# Designing a minibinder against RlpA

Our target is a probable endolytic peptidoglycan transglycosylase, RlpA, from Candidatus Cloacimonadota, and the sequence we use may be just one domain of it.

Target sequence: MDSQHNSEPPERMVASYYGGRFHGRKTASGERFDKNALTCAHRSLPFDTILIVTNPKNGKSVTVRVNDRGPFTRGRDVDLSYAAAKEIDMLRAGVIPVDVVVVEPLTEMPSEITLEDTASDSSITIR

We start from this helical binder of 79 residues: PSKVEKAHEKYREENADAFDKFMEAYKKTGDADKLIDEFMKEAKKSDIYKKLKSDSAKELLETFILKYLDELVKDILLQ

In silico complex, binder last:
Amino acid sequence: MDSQHNSEPPERMVASYYGGRFHGRKTASGERFDKNALTCAHRSLPFDTILIVTNPKNGKSVTVRVNDRGPFTRGRDVDLSYAAAKEIDMLRAGVIPVDVVVVEPLTEMPSEITLEDTASDSSITIR
Amino acid sequence: PSKVEKAHEKYREENADAFDKFMEAYKKTGDADKLIDEFMKEAKKSDIYKKLKSDSAKELLETFILKYLDELVKDILLQ
């Protein structure tokens, strides 16, 4: 029931986004920043963590992958790529509160998967 | 924090004067793009930057400086 979704409740964060000067610059993950990719910066979440970011004013959401570190000043929590910020209609505002769901990698399968299945695929079918 | 994050914090602290001057100039002119370009040119001339052993380390420091300058500008706009 509660565990089958494996996502935590949304967390309110403060989002900003990268300016155009960053395109092509090396990120902390070693990847080059691509303003058209759906990526973000976070201070501590592991690289490749997936976030669902929702603008609460309009209800628009975007899914991004963490590939960089920052923001480094207090009062901001996540920097979105230009493309991601555009998808949730935040370009004009520049800095907004957002609701963020961290999509956790499953550390265990849905509740009906048994510990005896060490080599089986995800058996999440309910008959 | 990582060694890179600690190095970035140290850079920010050791160059607080330069960042303060950037903020003062931005408050007067409002031209962030010009001031960022000027800041980056001077940062690349610094002994700290020139002494970095790899192009990768130099690139990471540049990205950090740019992000921090961008954050300072946004702090003003939020107020």

The site on the target combines aromatic side chains, Tyr18, Phe22 and Phe72, with many basic ones, including Arg21, Arg25, Lys26, Arg32, Arg69 and Arg76. The binder lays its fourth helix across this surface, with the first and second helices alongside.

Nobody has measured binding here, and every structure and outcome is a computed prediction. Each round makes replacements in the binder and compares the result with the parent, the best design up to that point.

Round 1. With Phe64Asn/Glu71Phe, the binder is predicted to grip the target far worse. In the parent, Phe64 rests against the target's Phe72, while Glu71 hydrogen-bonds to the target's loop at Phe72 and Thr73. The variant has no reliable placement, so we cannot read its contacts. Asparagine offers little nonpolar surface and a phenyl ring cannot replace those hydrogen bonds, so either change could be responsible.

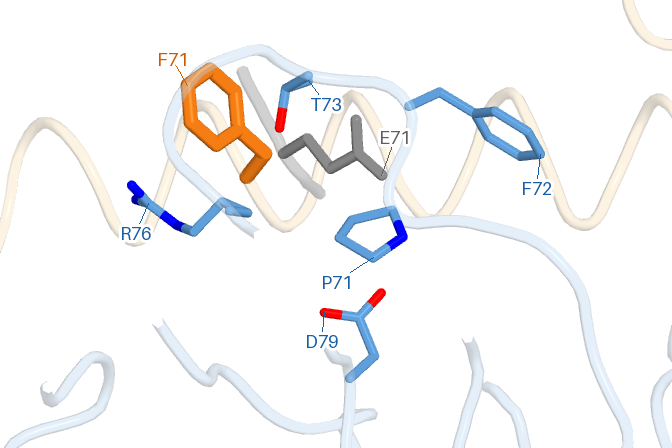
Glu71Phe beside the target's Pro71, Phe72, Thr73, Arg76 and Asp79, with the old side chain gray, the new one orange and target residues blue. Only one of the repeated predictions is pictured each time, with dashes for its possible hydrogen bonds; the text follows the consensus of the predictions, so the two can differ.

Round 2. If we introduce Glu5Asp/Asp33Ser/Glu62Leu, we expect much looser binding. These acids, on the first, second and fourth helices, form salt bridges with the target's Arg69, Arg21 and Arg25, respectively. We have shortened one and neutralized the others, and no trustworthy complex emerges. Poorer charge pairing is a plausible cause, though we cannot say which position matters most.

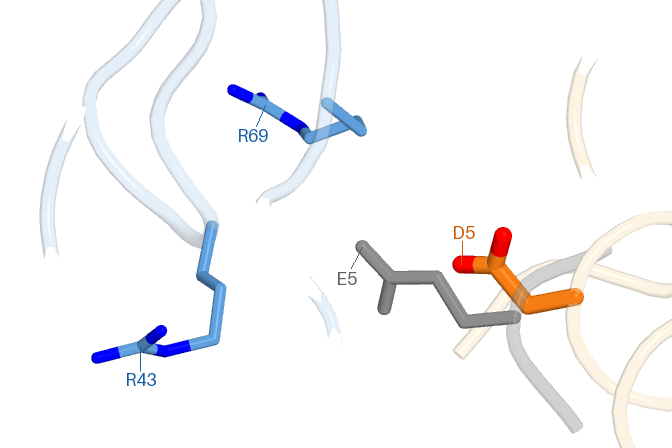
Glu5Asp near the target's Arg43 and Arg69, with the variant overlaid on the parent's pose.

Round 3. Predicted binding after Arg12Met/Ile36Met is much stronger. Position 12, on the first helix, only grazes the target's Phe72 before and after, and position 36, on the second, still leans on the target's Arg21. Elsewhere, the binder's Glu5, His8 and Leu60 gain packing against the target's Arg69, Phe72 and Thr27, while Glu62 and Lys67 lose salt bridges. Shedding a positive charge near a basic surface may help, as may methionine's flexibility, but neither is tested alone. We carry both replacements forward.

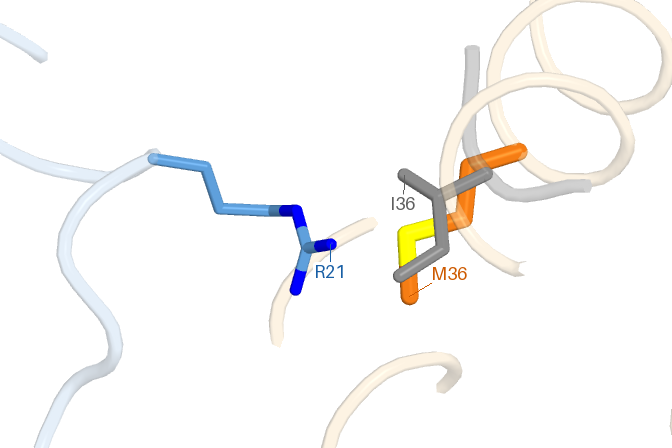
Ile36Met beside the target's Arg21.

Round 4. Glu5Pro/His8Phe/Met36Arg makes predicted binding much weaker. The parent uses these side chains to touch the target's Arg69, Phe72 and Arg21, respectively, and the variant finds no dependable position. Proline removes the charge that pairs with Arg69 and can distort a helix, while the new arginine would face another arginine. With those liabilities present, we learn little about phenylalanine at position 8.

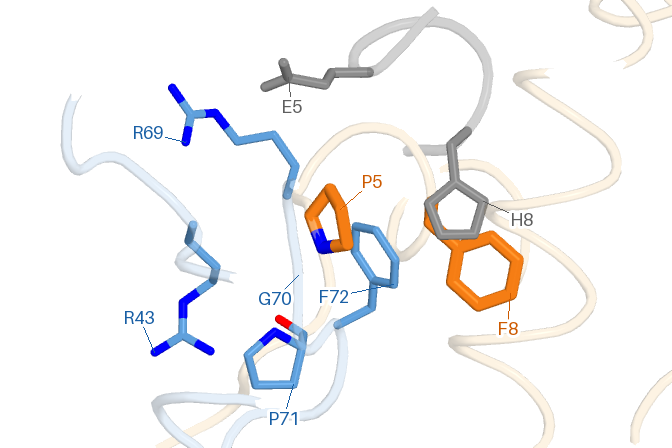
Glu5Pro and His8Phe near the target's Arg43, Arg69, Pro71 and Phe72, with the variant overlaid on the parent's pose.

Round 5. For Glu62Arg, the computed verdict is that binding worsens greatly. Glu62 only brushes the target's Arg25 in this parent. The arginine makes no lasting contact, and the binder sits in a different pose. Because this replacement comes alone, we can assign it the loss. The likely reason is repulsion from the basic patch around Arg25, since a charge can matter without making close contact.

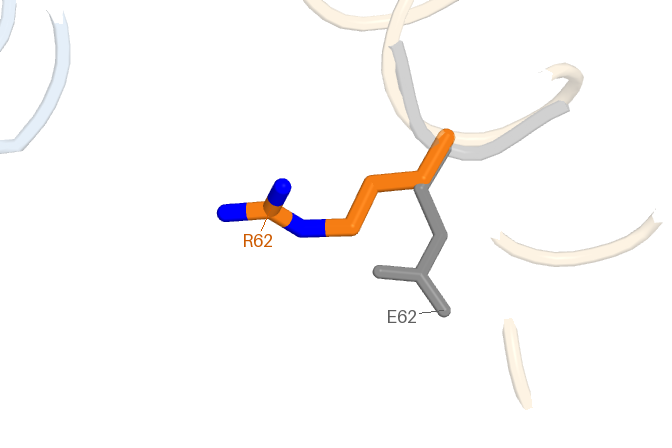
Position 62 for Glu62Arg, with the old binder overlaid on the new pose and no target residue near enough to draw.

Round 6. We try Glu59Arg/Leu60Phe/Glu62Asp, and modelled binding drops sharply. Glu59 had lain against the target's Lys26 and paired with its Arg32, whereas Arg59 reaches the target's Ala28 backbone and Gly30. Phe60 keeps leucine's contact with the target's Ala28 but trades Lys26 and Thr27 for Arg69, and Asp62 has no consistent partner. The pose shifts, and the binder's Glu5 loses its salt bridge. Charge reversal and added bulk may both push the helix out of place.

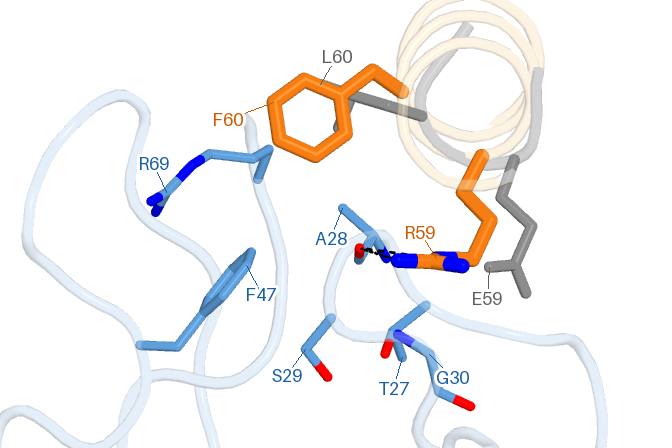
Leu60Phe and Glu59Arg near the target's Thr27, Ala28, Gly30 and Arg69, with the old binder overlaid on the new pose.

Round 7. With Leu60Tyr/Leu66Ile/Glu71Gln, the binder is expected to hold the target far less well. In the parent, Leu60 covers the target's Lys26 through Ala28, Leu66 meets its Phe22 and Arg25, and Glu71 holds its loop at Phe72. The variant's placement is too uncertain to inspect. Isoleucine and glutamine look conservative, but one moves a branch and the other drops a charge, and either could add to any crowding from tyrosine.

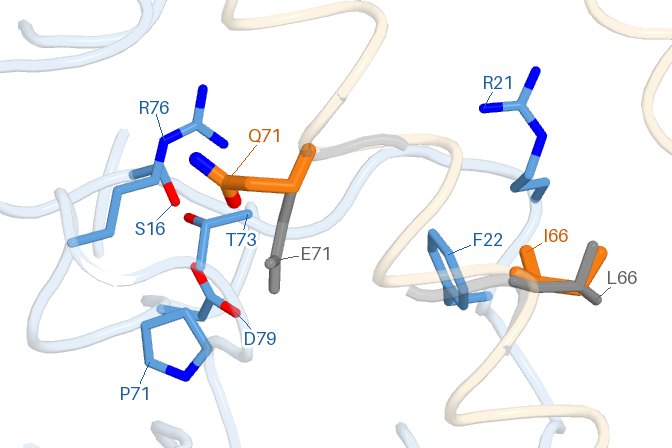
Glu71Gln and Leu66Ile near the target's Arg21, Phe22, Pro71, Thr73 and Arg76, with the variant overlaid on the parent's pose.

Round 8. If we introduce Phe64Ile/Glu71Asp, the prediction is looser binding. Phe64 spans the target's Ala28, Arg69 and Phe72, but isoleucine reaches only Phe72. Asp71 gains a salt bridge with the target's Arg76, yet loses the hydrogen bond to the Thr73 backbone and the packing against Phe72. The binder's Glu5 and His8 also lose their contacts. Keeping the general chemistry while reducing the reach seems insufficient, even with new salt bridges.

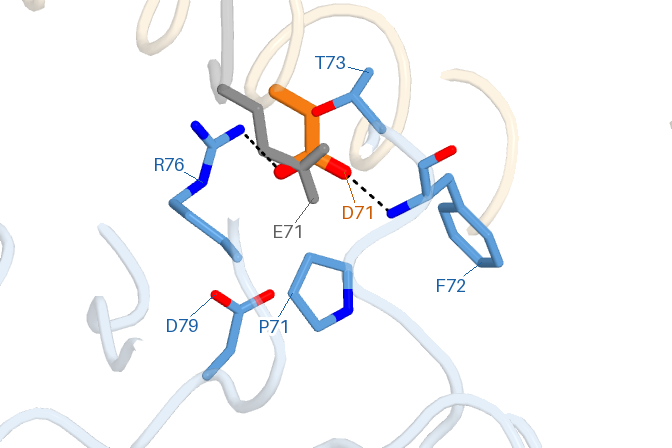
Glu71Asp beside the target's Pro71, Phe72, Thr73, Arg76 and Asp79.

Round 9. Binding after Pro1Gln/Ser56Glu/Thr63Phe is computed to be much weaker. Position 1 stays clear of the target. Ser56 and Thr63 both hydrogen-bond to the target's Lys26, the threonine through its backbone, and both bonds disappear. Phe63 touches a wider area, including the target's Phe22, Thr27 and Asp68, but the binder's Glu59 loses its salt bridge and Leu60 loses packing. The ring may be wedging its neighbors away.

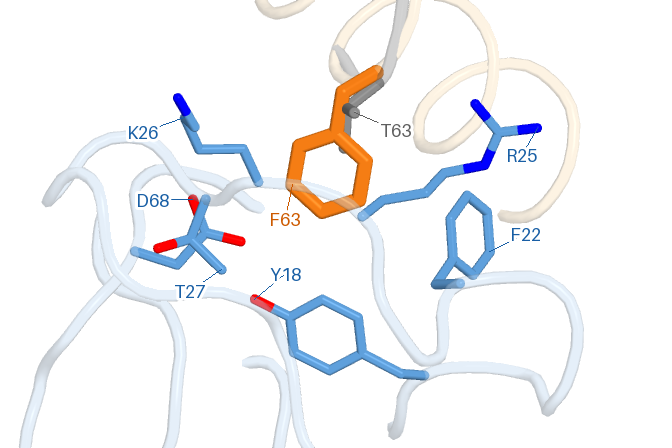
Thr63Phe among the target's Tyr18, Phe22, Arg25, Lys26, Thr27 and Asp68.

Round 10. Ala32Ser/Phe64Trp makes binding much weaker in the prediction. Position 32, on the second helix, remains at the fringe of the target's Arg21, and tryptophan meets the same target residues as phenylalanine. Those contacts do not explain the loss. Nearby, however, the binder's Lys67 comes off the target's Phe72 and Glu71 loses a backbone hydrogen bond to the target's Arg76, so the larger ring may disturb the surrounding fit.

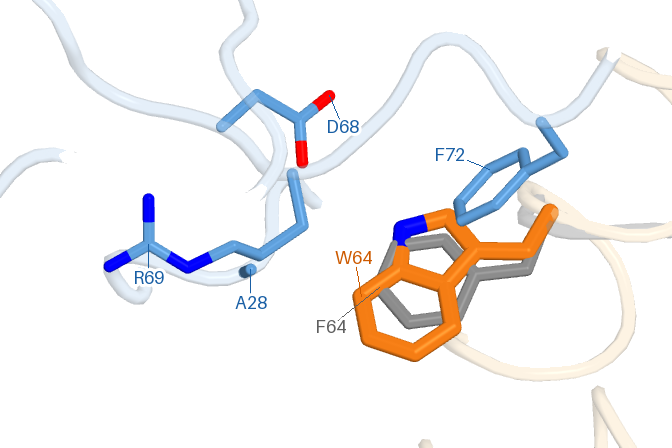
Phe64Trp beside the target's Ala28, Asp68, Arg69 and Phe72.

Round 11. For Tyr26Phe, the modelled verdict is improved binding. This position on the binder's first helix has no regular contact with the target, with or without its hydroxyl. The one gain is that Glu71 now nestles against the target's Arg76. The replacement may adjust how the binder's helices sit together, but the contacts give no clear explanation. Phe26 joins the parent.

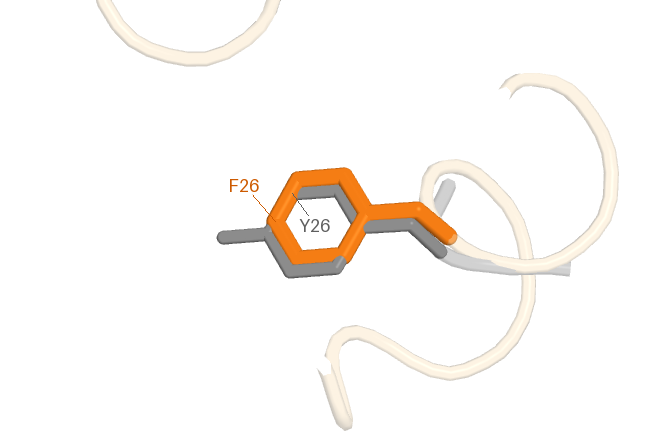
Tyr26Phe, with no target residue near enough to draw.

Round 12. We try Ala32Asp/Glu71Leu, and predicted binding falls steeply. Asp32 turns a glancing contact with the target's Arg21 into a salt bridge. Leu71 still touches the target's Thr73 and Arg76, but loses Pro71, Phe72 and all of the glutamate's hydrogen bonds. The binder's Met12, Leu60 and Phe64 give up some packing too. The lost hydrogen bonds probably outweigh the new charge pair, although burdening position 32 with a charge could also contribute.

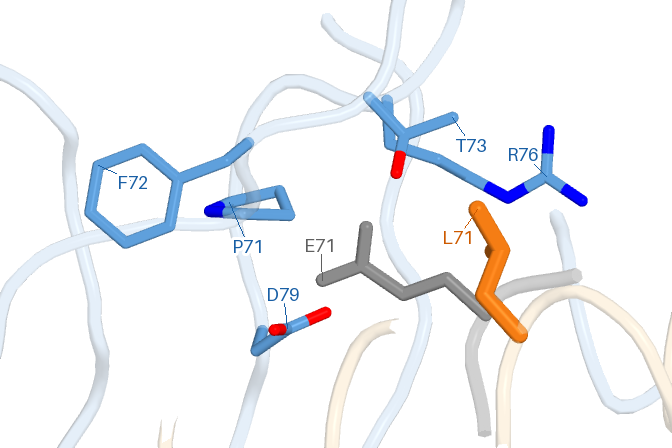
Glu71Leu beside the target's Pro71, Phe72, Thr73, Arg76 and Asp79.

Round 13. With Glu59Asp/Asp70Asn/Leu72Lys, the modelled grip on the target is far worse. The shorter Asp59 leaves the target's Lys26 and Arg32 to pair with Arg25. Asn70 stays against the target's Phe22 but loses the salt bridge to Arg21, and Lys72, like the leucine, just skims the target's Thr73. Together these replacements make the fourth helix more positive, which probably suits this basic site poorly.

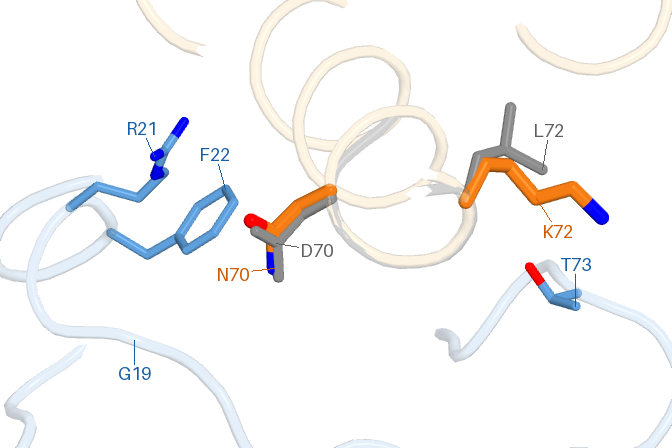
Asp70Asn and Leu72Lys near the target's Gly19, Arg21, Phe22 and Thr73.

Round 14. If we introduce Met36Thr/Tyr68Gln/Lys74Val, computed binding loosens. Threonine hardly reaches the target's Arg21, where methionine sat snugly. Gln68 keeps tyrosine's contact with the target's Phe72 but loses Thr73. Val74 gives up lysine's hydrogen bond to the target's Tyr17 backbone and only grazes Arg76 and Val95. Each side chain is smaller, so the loss may reflect thinner coverage in several places.

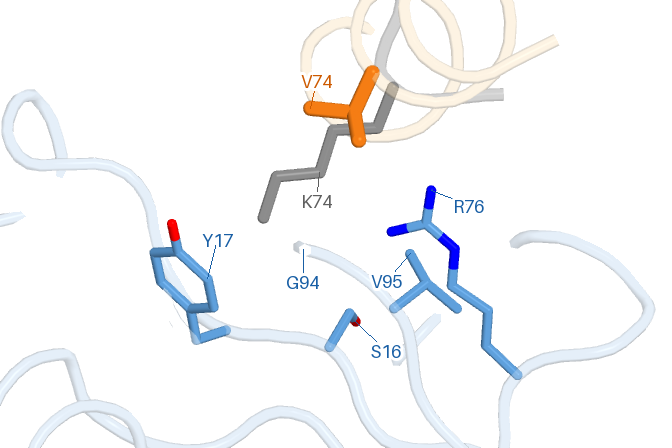
Lys74Val near the target's Ser16, Tyr17, Arg76 and Val95.

Round 15. Expected binding after Met36Tyr/Lys67Glu is much weaker. Met36 rests on the target's Arg21, and Lys67 lies among the target's Tyr18, Phe22 and Phe72. The lysine's tip hydrogen-bonds to Tyr18 and the Arg69 backbone and pairs with the target's Asp68. The variant yields no credible pose. Glutamate would bring negative charge to a spot that appears to need positive charge, though the bulky tyrosine may share the blame.

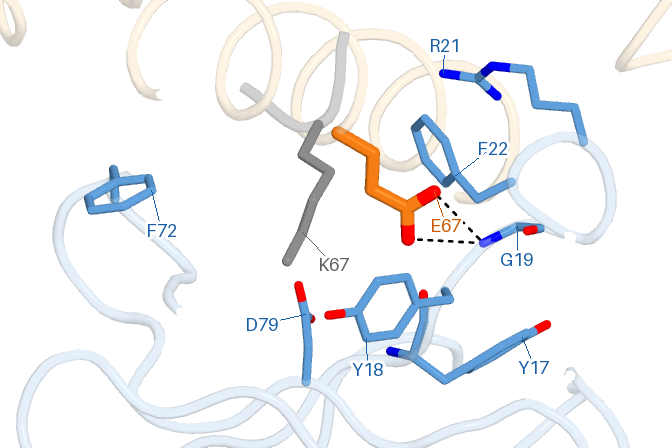
Lys67Glu near the target's Tyr18, Phe22, Phe72 and Asp79.

Round 16. Asp17Glu/Met23Arg/Met40Ile makes predicted binding stronger. These positions lie on the first and second helices, and none engages the target before or after. Glu71 even loses its packing against the target's Arg76, so the contacts do not account for the gain. An effect on the binder's own fold is possible, for instance because glutamate favors a helix more than aspartate does. All three replacements enter the parent.

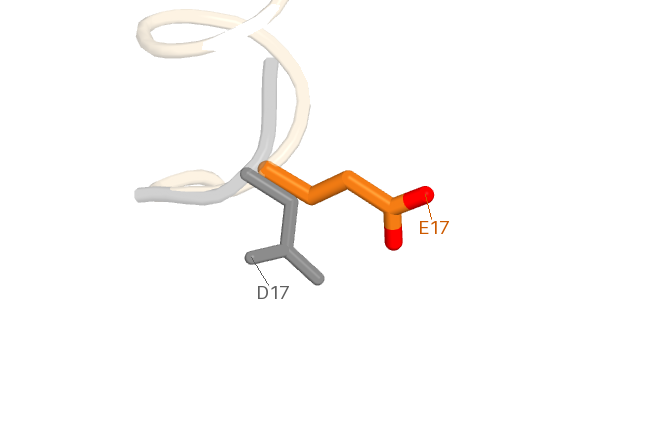
Asp17Glu, with no target residue near enough to draw.

Round 17. For Lys74Ile, the predicted verdict is roughly steady binding. Lysine hydrogen-bonds to the target's Ser16 and Tyr17 backbone, while isoleucine lies against its Arg76. The binder's Glu71 regains packing with Arg76 but loses a hydrogen bond to the target's Thr73. Nonpolar contact seems to compensate for the polar losses, which suggests that valine alone may not explain round 14. We keep the parent.

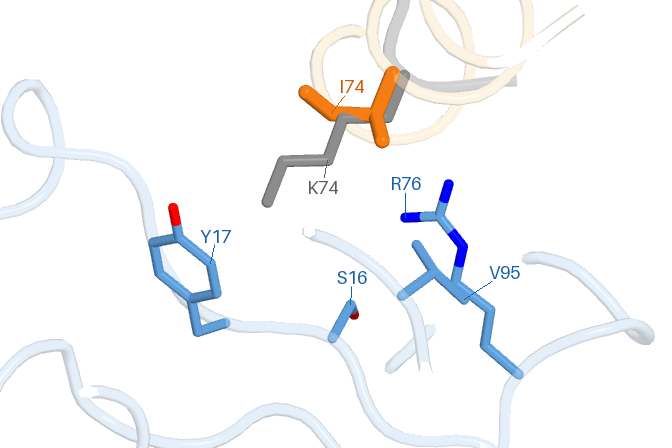
Lys74Ile near the target's Ser16, Tyr17, Arg76 and Val95.

The best design is therefore the one from round 16, carrying Arg12Met/Asp17Glu/Met23Arg/Tyr26Phe/Ile36Met/Met40Ile. It is predicted to bind far better than the starting design, with a confidently modelled interface.

Final sequence: PSKVEKAHEKYMEENAEAFDKFREAFKKTGDADKLMDEFIKEAKKSDIYKKLKSDSAKELLETFILKYLDELVKDILLQ

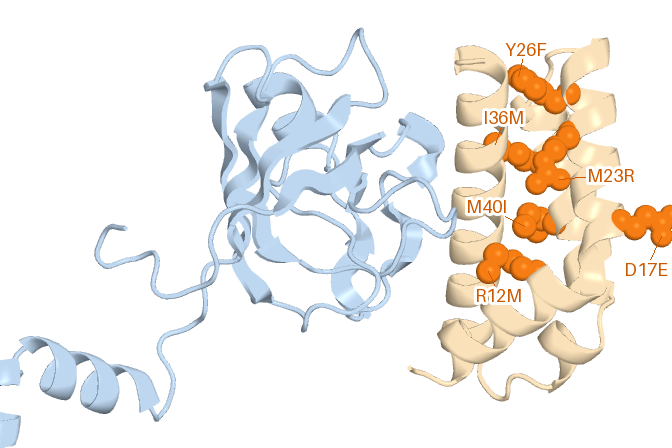
The final complex, with the target pale blue, the binder pale orange and side chains that differ from the start as orange spheres.

So what does this target want from a binder? The predictions favor keeping the fourth helix as it began, although most of its positions were tested only in combination. Glu71 supplies a long, acidic hydrogen-bond acceptor for the target's loop at Phe72 and Thr73. Lys67 threads between the target's aromatic rings to reach its Asp68. Leu60, Phe64, Leu66 and Tyr68 provide fitted packing, while the small, polar Ser56 and Thr63 suit the target's Arg25 and Lys26.

Around that core, the predictions favor acids at binder positions 5, 33, 59, 62, 70 and 75, facing the target's arginines, and methionines at 12 and 36. Position 74 accepts lysine or isoleucine, and positions away from the interface can also improve predicted binding. What the predictions disfavor is positive charge facing the basic patches, most clearly at position 62, along with bulkier rings at 60, 63 or 64, an acid at 67, and shortening or neutralizing Glu71.